# Designing a nanobody against a fibronectin type-III protein

The target is a fibronectin type-III domain-containing protein from candidate division WOR_3 bacterium SM23_60, possibly just one domain of it.

Target sequence: MTKTRFLLGFLFVLTVLMACKDPEEFEPDDPYDEEAPAPPVIIRPLPGAVFACGNSKTVFFDWTAVQGGQQYEIQIDTSANFSTDSVYSADNPPTMINLIRYGARTTYYCRIRAGSVYWRTLYTDWSDVRIFYLVREI

Starting nanobody: QVQLQESGGGLVQAGGSLRLSCAASGNISSILAMGWYRQAPGKEREFVAAIKRNGRTNYADSVKGRFTISRDNAKNTVYLQMNSLKPEDTAVYYCASFPEKYWGQGTQVTVSS

Computed backbone of the complex, before any changes:
């Protein structure tokens, strides 16, 4: 083994001289124990968006991609406390979801989180809640 | 399609132990991790523990040192051994798959003081 060959070939980037005397050297982290990053941020629907429609509307959802995310969960409910377990999945932003209008005006609440097998908790926290409305068209 | 069946819940006194089981069936080849979650009345479902395909385990801080997640690959079953139980551990416990999210029906754990 020669230091000249190391410098020319970059073969020993992680090895030998740096490892022996420096207590500050770190082994690579286990990729399955990462801290989950910040949640995605909802881009669409815009805050307070109003959609005029008949009995239903296909709503476009878009959000910021999370680095390392493998899938996303979208929870959508007419109740602000998300009392149902209605969760939609998407591999990537964006997605479209068909939603029902109840009566003249339906208030919807939604939130999104990212998931990855590499994160300690599997998921980020939920995003901030987004509110939007479906209204009867006239 | 994956089906998950929890069992092993019940009533136990504080300081006691329970072992929960989660049997998986169906098209399980795509499962990368199995997790345990719990939901106390009036609270959101919270992470408890996960076991990943490579054997890596992770725990919520509130259960570290008391709970152990394990797996029997021959039976396609994940276990949650719960020791030194506290009244604060009272909840419905759910198992779930990752990345395709399937839930079991839940099993009640009640820890009396």
């Amino acid at each position: 083994m020669t230091k000249t060959r190391f410098l020319l070939g970059f073969l020993f980037v992680l090895t030998v001289l740096m490892a022996c005397k420096d207590p500050e050297e770190f082994e690579p982290d286990d990729p399955y124990d990462e801290e989950a990053p910040a949640p995605p941020v909802i881009i669409r629907p815009l805050p307070g968006a109003v959609f005029a429609c008949g009995n239903s509307k296909t709503v476009f959802f878009d959000w910021t991609a999370v680095q390392g995310g493998q899938q996303y969960e979208i929870q959508i409910d007419t109740s602000a406390n998300f009392s149902t377990d209605s969760v939609y999945s998407a591999d990537n932003p964006p997605t479209m979801i068909n939603l029902i209008r109840y009566g003249a005006r339906t208030t919807y609440y939604c939130r999104i989180r990212a998931g990855s097998v590499y994160w300690r908790t599997l998921y980020t926290d939920w995003s901030d809640v987004r509110i939007f409305y479906l209204v009867r068209e006239i | 399609q994956v089906q998950l069946q929890e069992s092993g819940g019940g009533l136990v006194q504080a300081g006691g132990s329970l072992r929960l089981s989660c049997a998986a069936s169906g098209n399980i080849s795509s499962i990368l991790a199995m997790g345990w979650y719990r939901q106390a009345p009036g609270k959101e479902r919270e992470f408890v523990a996960a076991i990943k395909r490579n054997g890596r385990t992770n725990y919520a801080d509130s259960v570290k040192g008391r709970f152990t997640i394990s797996r029997d690959n021959a039976k396609n079953t994940v276990y949650l051994q719960m020791n030194s139980l506290k009244p604060e551990d009272t909840a419905v416990y759910y198992c779930a798959s990752f990345p395709e999210k399937y839930w079991g029906q839940g099993t009640q754990v009640t820890v009396s003081s």

The site on the target combines a strand surface, including Q71, E73 and R113, with loops that include D30 to D33, D85 and S116 to Y123. Numbering runs sequentially along each chain, with no antibody scheme.

All structures and outcomes here are computed, and none has experimental confirmation. Each design mutates the incumbent, the best nanobody so far, and is compared with it.

## K52R

What happens when K52 in CDR2 becomes arginine? The design underperforms badly in silico. The lysine hydrogen-bonds to the backbone of target Y32, V117 and W119, tying two loops together. Arginine keeps the charge but is bulkier, and may not fit these surroundings. With no reliable pose, that remains a guess.

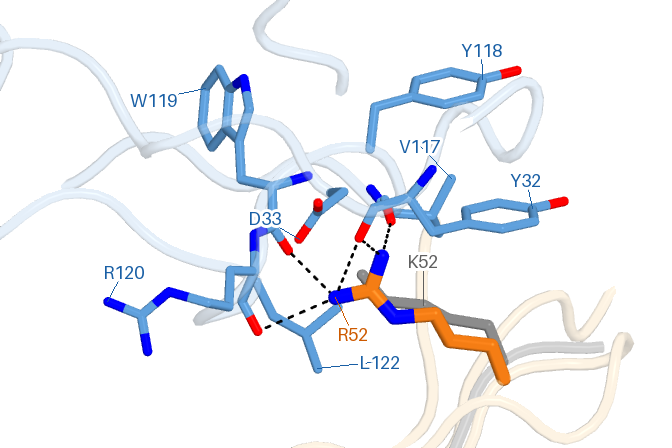
K52R near target Y32, V117 and W119, with the old side chain in gray, the new one in orange and target residues in blue. Here and below, any dashes link polar atoms that lie close in one sampled model; a bond that most other predictions lack is treated as absent in the text.

## K52R and E100R

How does K52R fare alongside E100R in CDR3? This pair also falls far short, with no dependable pose. Nanobody E100 has no steady contact to lose, and K52R already underperforms alone, so we learn little about position 100.

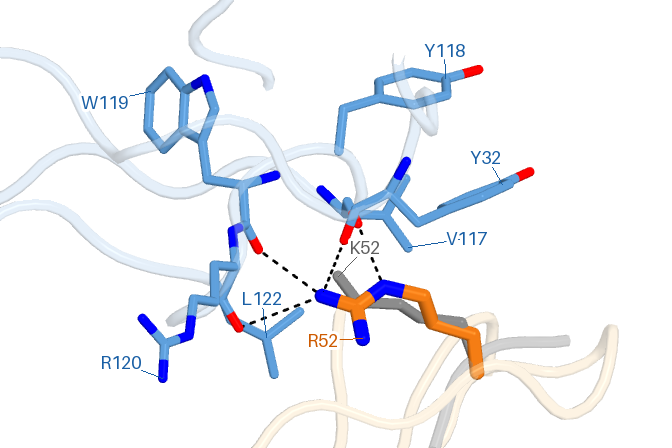
K52R with target Y32, V117 and W119.

## K52R and T57V

And K52R with T57V, also in CDR2? Again the design heavily underperforms, and its placement is uncertain. Nanobody T57 makes no lasting target contact, and swapping its hydroxyl for a methyl does not offset K52R.

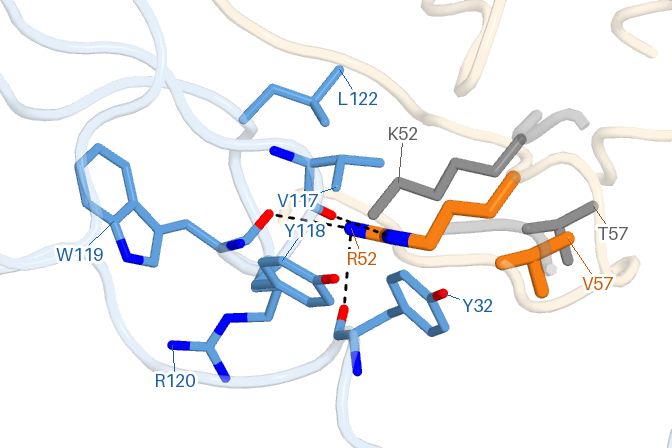
K52R and T57V, shown with target Y32, V117 and R120.

## N58G

What does glycine do at CDR2 position 58? N58G underperforms by a wide margin. The asparagine hydrogen-bonds to target D33 and rests against R120. Glycine has no side chain for either job and may loosen the backbone, which could explain why no convincing pose emerges.

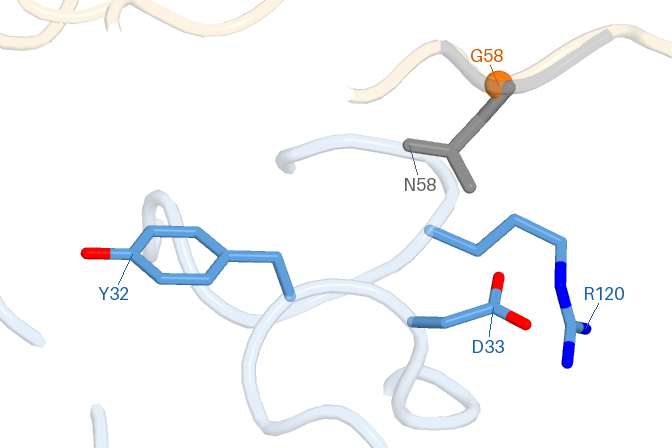
N58G laid onto the earlier design's pose, near target Y32, D33 and R120.

## R56S and N58P

What about R56S and N58P together in CDR2? The result is far below the incumbent, without a trustworthy pose. Serine cannot reproduce the salt bridges from nanobody R56 to target D30 and D33, while proline lacks N58's hydrogen-bonding amide and constrains the backbone. Either could be responsible.

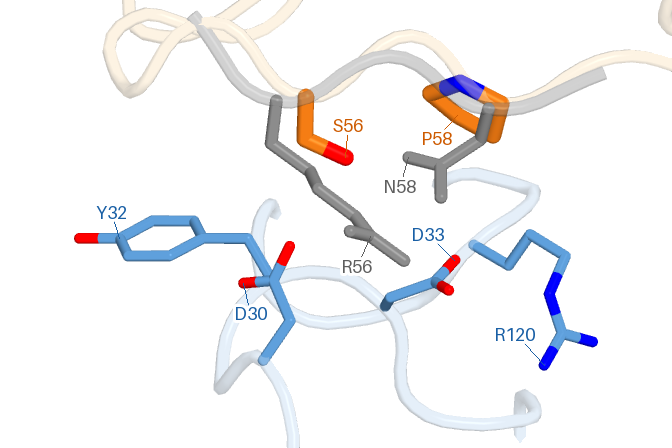
R56S and N58P near target D30, Y32, D33 and R120.

## L32G

How does L32G in CDR1 turn out? It underperforms severely and yields no credible pose. Nanobody L32 lies against target V117. Glycine removes that hydrophobic contact, though it may also disturb the shape of the loop.

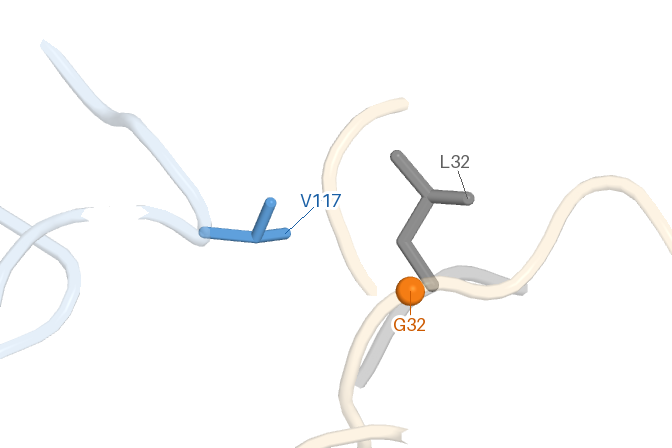
L32G beside target V117.

## K52R and N58S

What if K52R comes with N58S? This design outperforms the starting nanobody in silico and becomes the incumbent.

Nanobody R52 keeps all three of the lysine's backbone partners. S58 gives up the bond to target D33 for one to the backbone of R120. Nearby, nanobody N54 gains a hydrogen bond to target Y32, and F47 meets target R120. Two salt bridges go: nanobody R56 to target D33, and nanobody E44 to target R111.

The smaller serine may let CDR2 settle in a way that accommodates arginine. N58S is never tested alone, so the credit belongs to the pair.

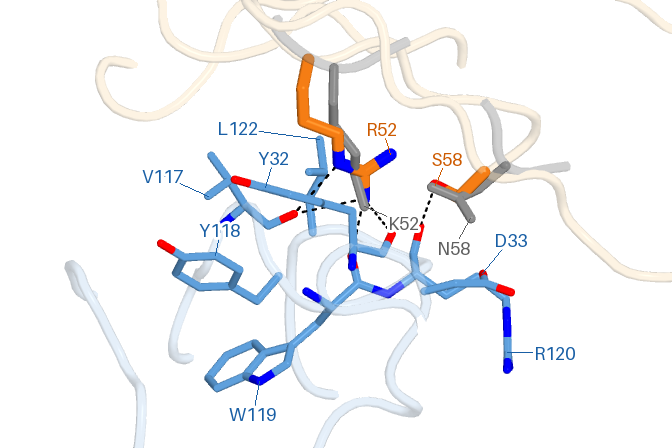
K52R and N58S with target Y32, D33, V117, W119 and R120.

## R56L and F98Y

Where do R56L in CDR2 and F98Y in CDR3 lead? They underperform. Leucine still touches target Y32 but forfeits the salt bridge to D30, and nanobody R52 loses its bond to the Y32 backbone. Tyrosine keeps most of the phenylalanine's packing and adds hydrogen bonds to target Q71 and the backbone of G115 and S116. The CDR2 losses may outweigh those gains, but the two mutations cannot be separated.

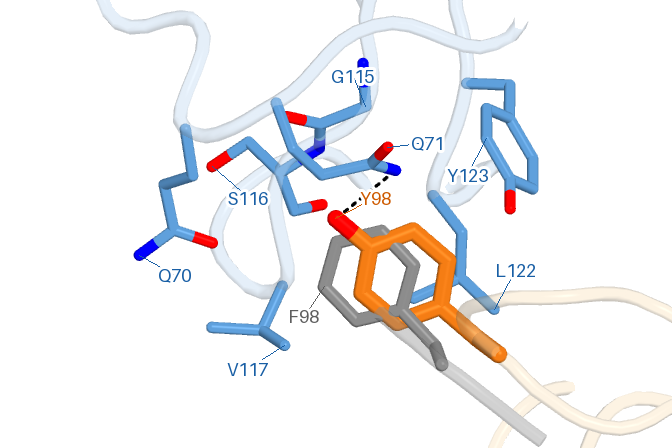
F98Y among target Q71, G115, S116, V117, L122 and Y123.

## R52K and F98L

What comes of restoring lysine with R52K while adding F98L? Performance drops steeply, leaving no reliable pose. Nanobody F98 spreads across target Q71, G115 to V117, L122 and Y123, a patch that leucine probably covers less well. Lysine may also suit S58 poorly, so the cause is ambiguous.

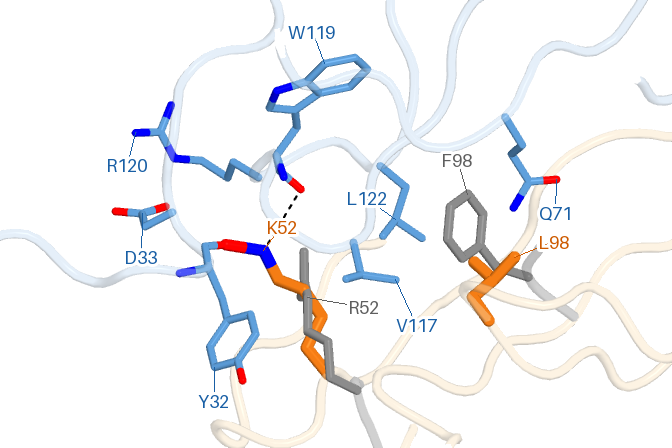
F98L and R52K near target Y32, Q71, V117 and L122.

## L32N and A50P

How do L32N in CDR1 and A50P in CDR2 compare? The pair underperforms the incumbent. The polar asparagine only grazes target V117, where leucine had packed. Proline preserves alanine's contact with target L122, but removes a backbone NH and may strain the nanobody. Both are plausible costs.

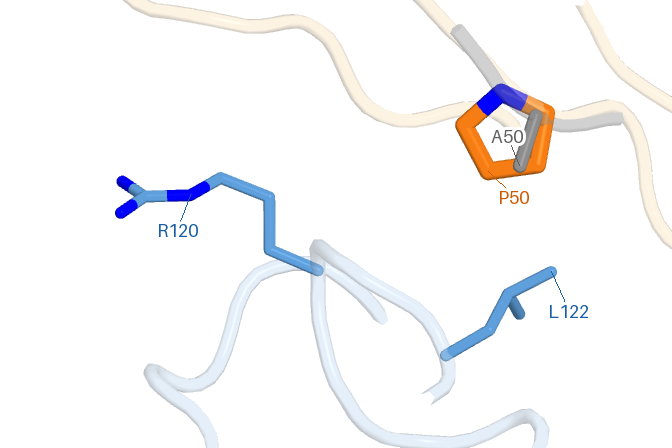
A50P near target R120 and L122.

## E100R and Y102S

What do E100R and Y102S do in CDR3? Together they outperform in silico, giving a new incumbent.

Where glutamate had no steady partner, nanobody R100 forms salt bridges with target E73 and D85 and leans on V87, while its backbone hydrogen-bonds to target Y123. The two acids suit a positive charge, apparently despite target R113 nearby. Position 102 has no stable contact before or after. Arginine is the more obvious explanation, although serine could help indirectly.

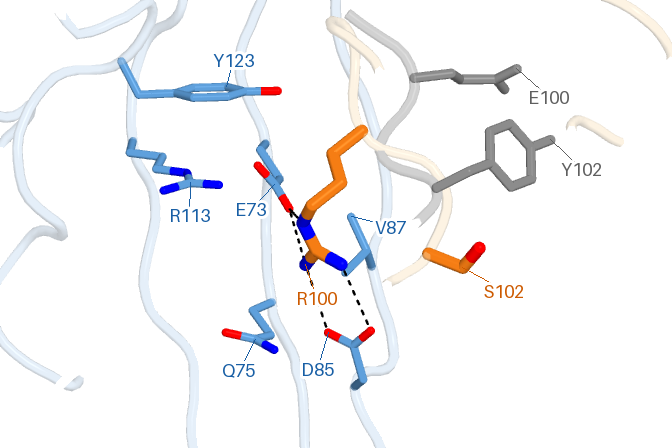
E100R and Y102S, with the old binder laid onto the new pose, near target E73, D85, V87, R113 and Y123.

## R52K and S102Y

What happens on reverting with R52K and S102Y? The design underperforms sharply. Lysine bonds to the backbone of target Y32 and V117 but misses W119, which arginine reaches. Nanobody N54 loses its hydrogen bond to target Y32, and R100 its salt bridge to target D85. Y102 still has no steady contact. This suggests that arginine suits the remodelled CDR2, though the tyrosine may share the blame.

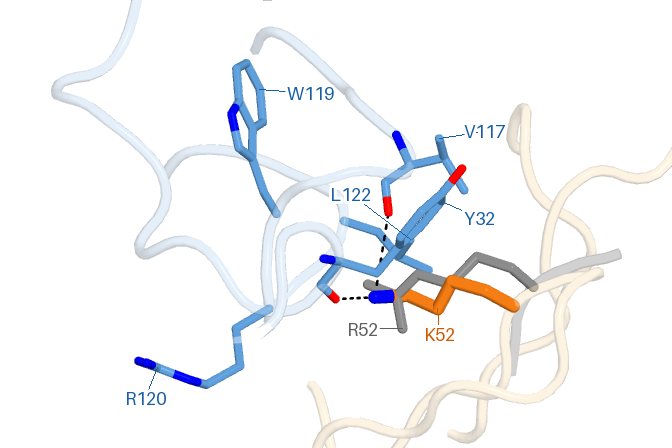
R52K with target Y32, V117 and W119.

## S97Q

Does S97Q in CDR3 make a difference? It outperforms the incumbent and takes its place. Neither serine nor glutamine contacts the target consistently, and nanobody L32 even loses its packing against target V117. The contacts do not explain this gain.

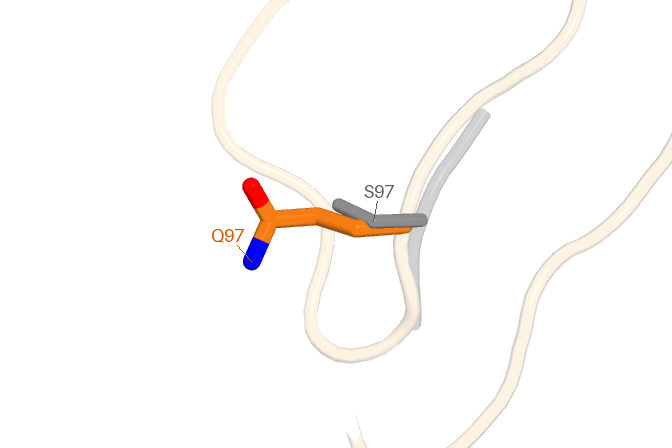
S97Q, with no target residue close enough to draw.

## N54M and R100E

What about N54M in CDR2 with R100E in CDR3? This combination falls far behind in silico. Methionine drops the hydrogen bond to target Y32. Glutamate loses the salt bridges to target E73 and D85, which would probably repel it. Gains elsewhere, including a salt bridge from nanobody D61 to target R120, do not compensate. Neither mutation is isolated.

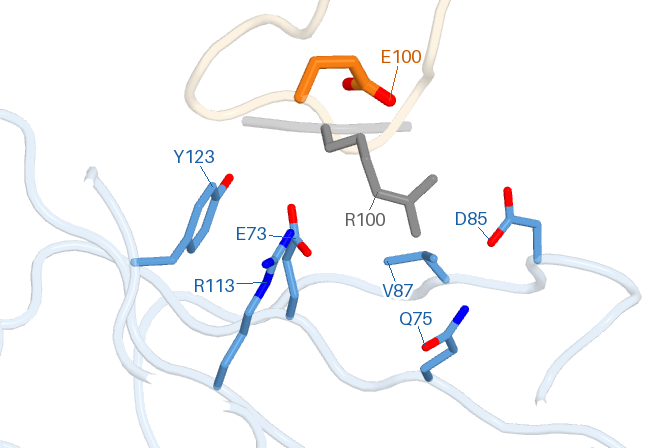
R100E near target E73, D85, R113 and Y123.

## F98S

What does F98S do in CDR3? It underperforms by a large margin. The ring covered target G115 to V117, L122 and Y123, whereas serine only brushes the last two. The pose shifts, and nanobody R100 loses its links to target E73 and Y123. The ring likely holds CDR3 in place for its neighbours.

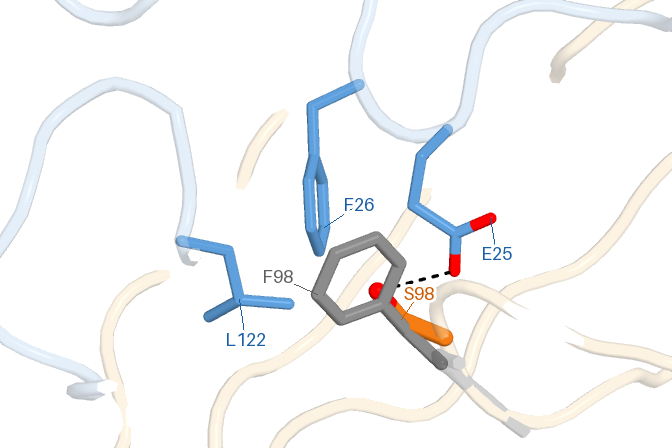
F98S, with the old binder laid onto the new pose, shown with target E25, F26 and L122.

## The resulting nanobody

The best design carries K52R, N58S, S97Q, E100R and Y102S. It far outperforms the start in silico, with a confidently predicted interface.

Final sequence: QVQLQESGGGLVQAGGSLRLSCAASGNISSILAMGWYRQAPGKEREFVAAIRRNGRTSYADSVKGRFTISRDNAKNTVYLQMNSLKPEDTAVYYCAQFPRKSWGQGTQVTVSS

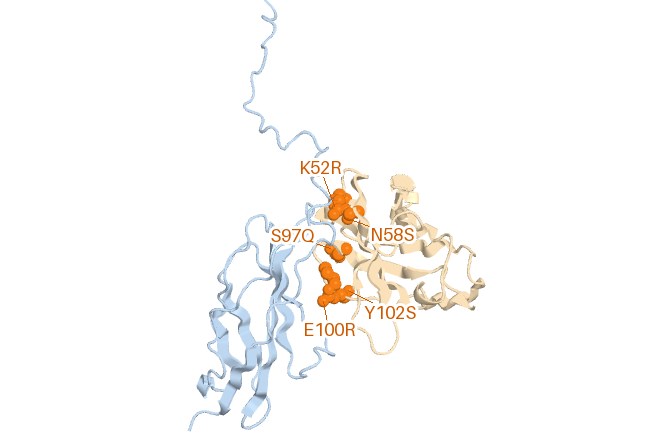
The final complex, with the target in pale blue, the nanobody in pale orange and side chains that differ from the start as orange spheres.

## What this target wants

In CDR2, the predictions favor R52 paired with a small, polar S58, together bonding to the backbone of target Y32, V117, W119 and R120. They also favor keeping polar N54 for target Y32 and positive R56 for target D30, though both were only changed alongside other mutations.

In CDR3, they favor the aromatic F98 over target G115 to V117, L122 and Y123, and a positive R100 facing target E73 and D85. Q97 helps for unclear reasons, and S102 is supported only in combination. Nanobody A33 and A50 add nonpolar packing on target L122, as F47 does on target R120 and T121.

The predictions argue against glycine at nanobody positions 32 or 58, serine at 98, and probably an acid at 100. Treat positions 52 and 58 as a unit, since arginine at 52 comes out ahead only with serine at 58.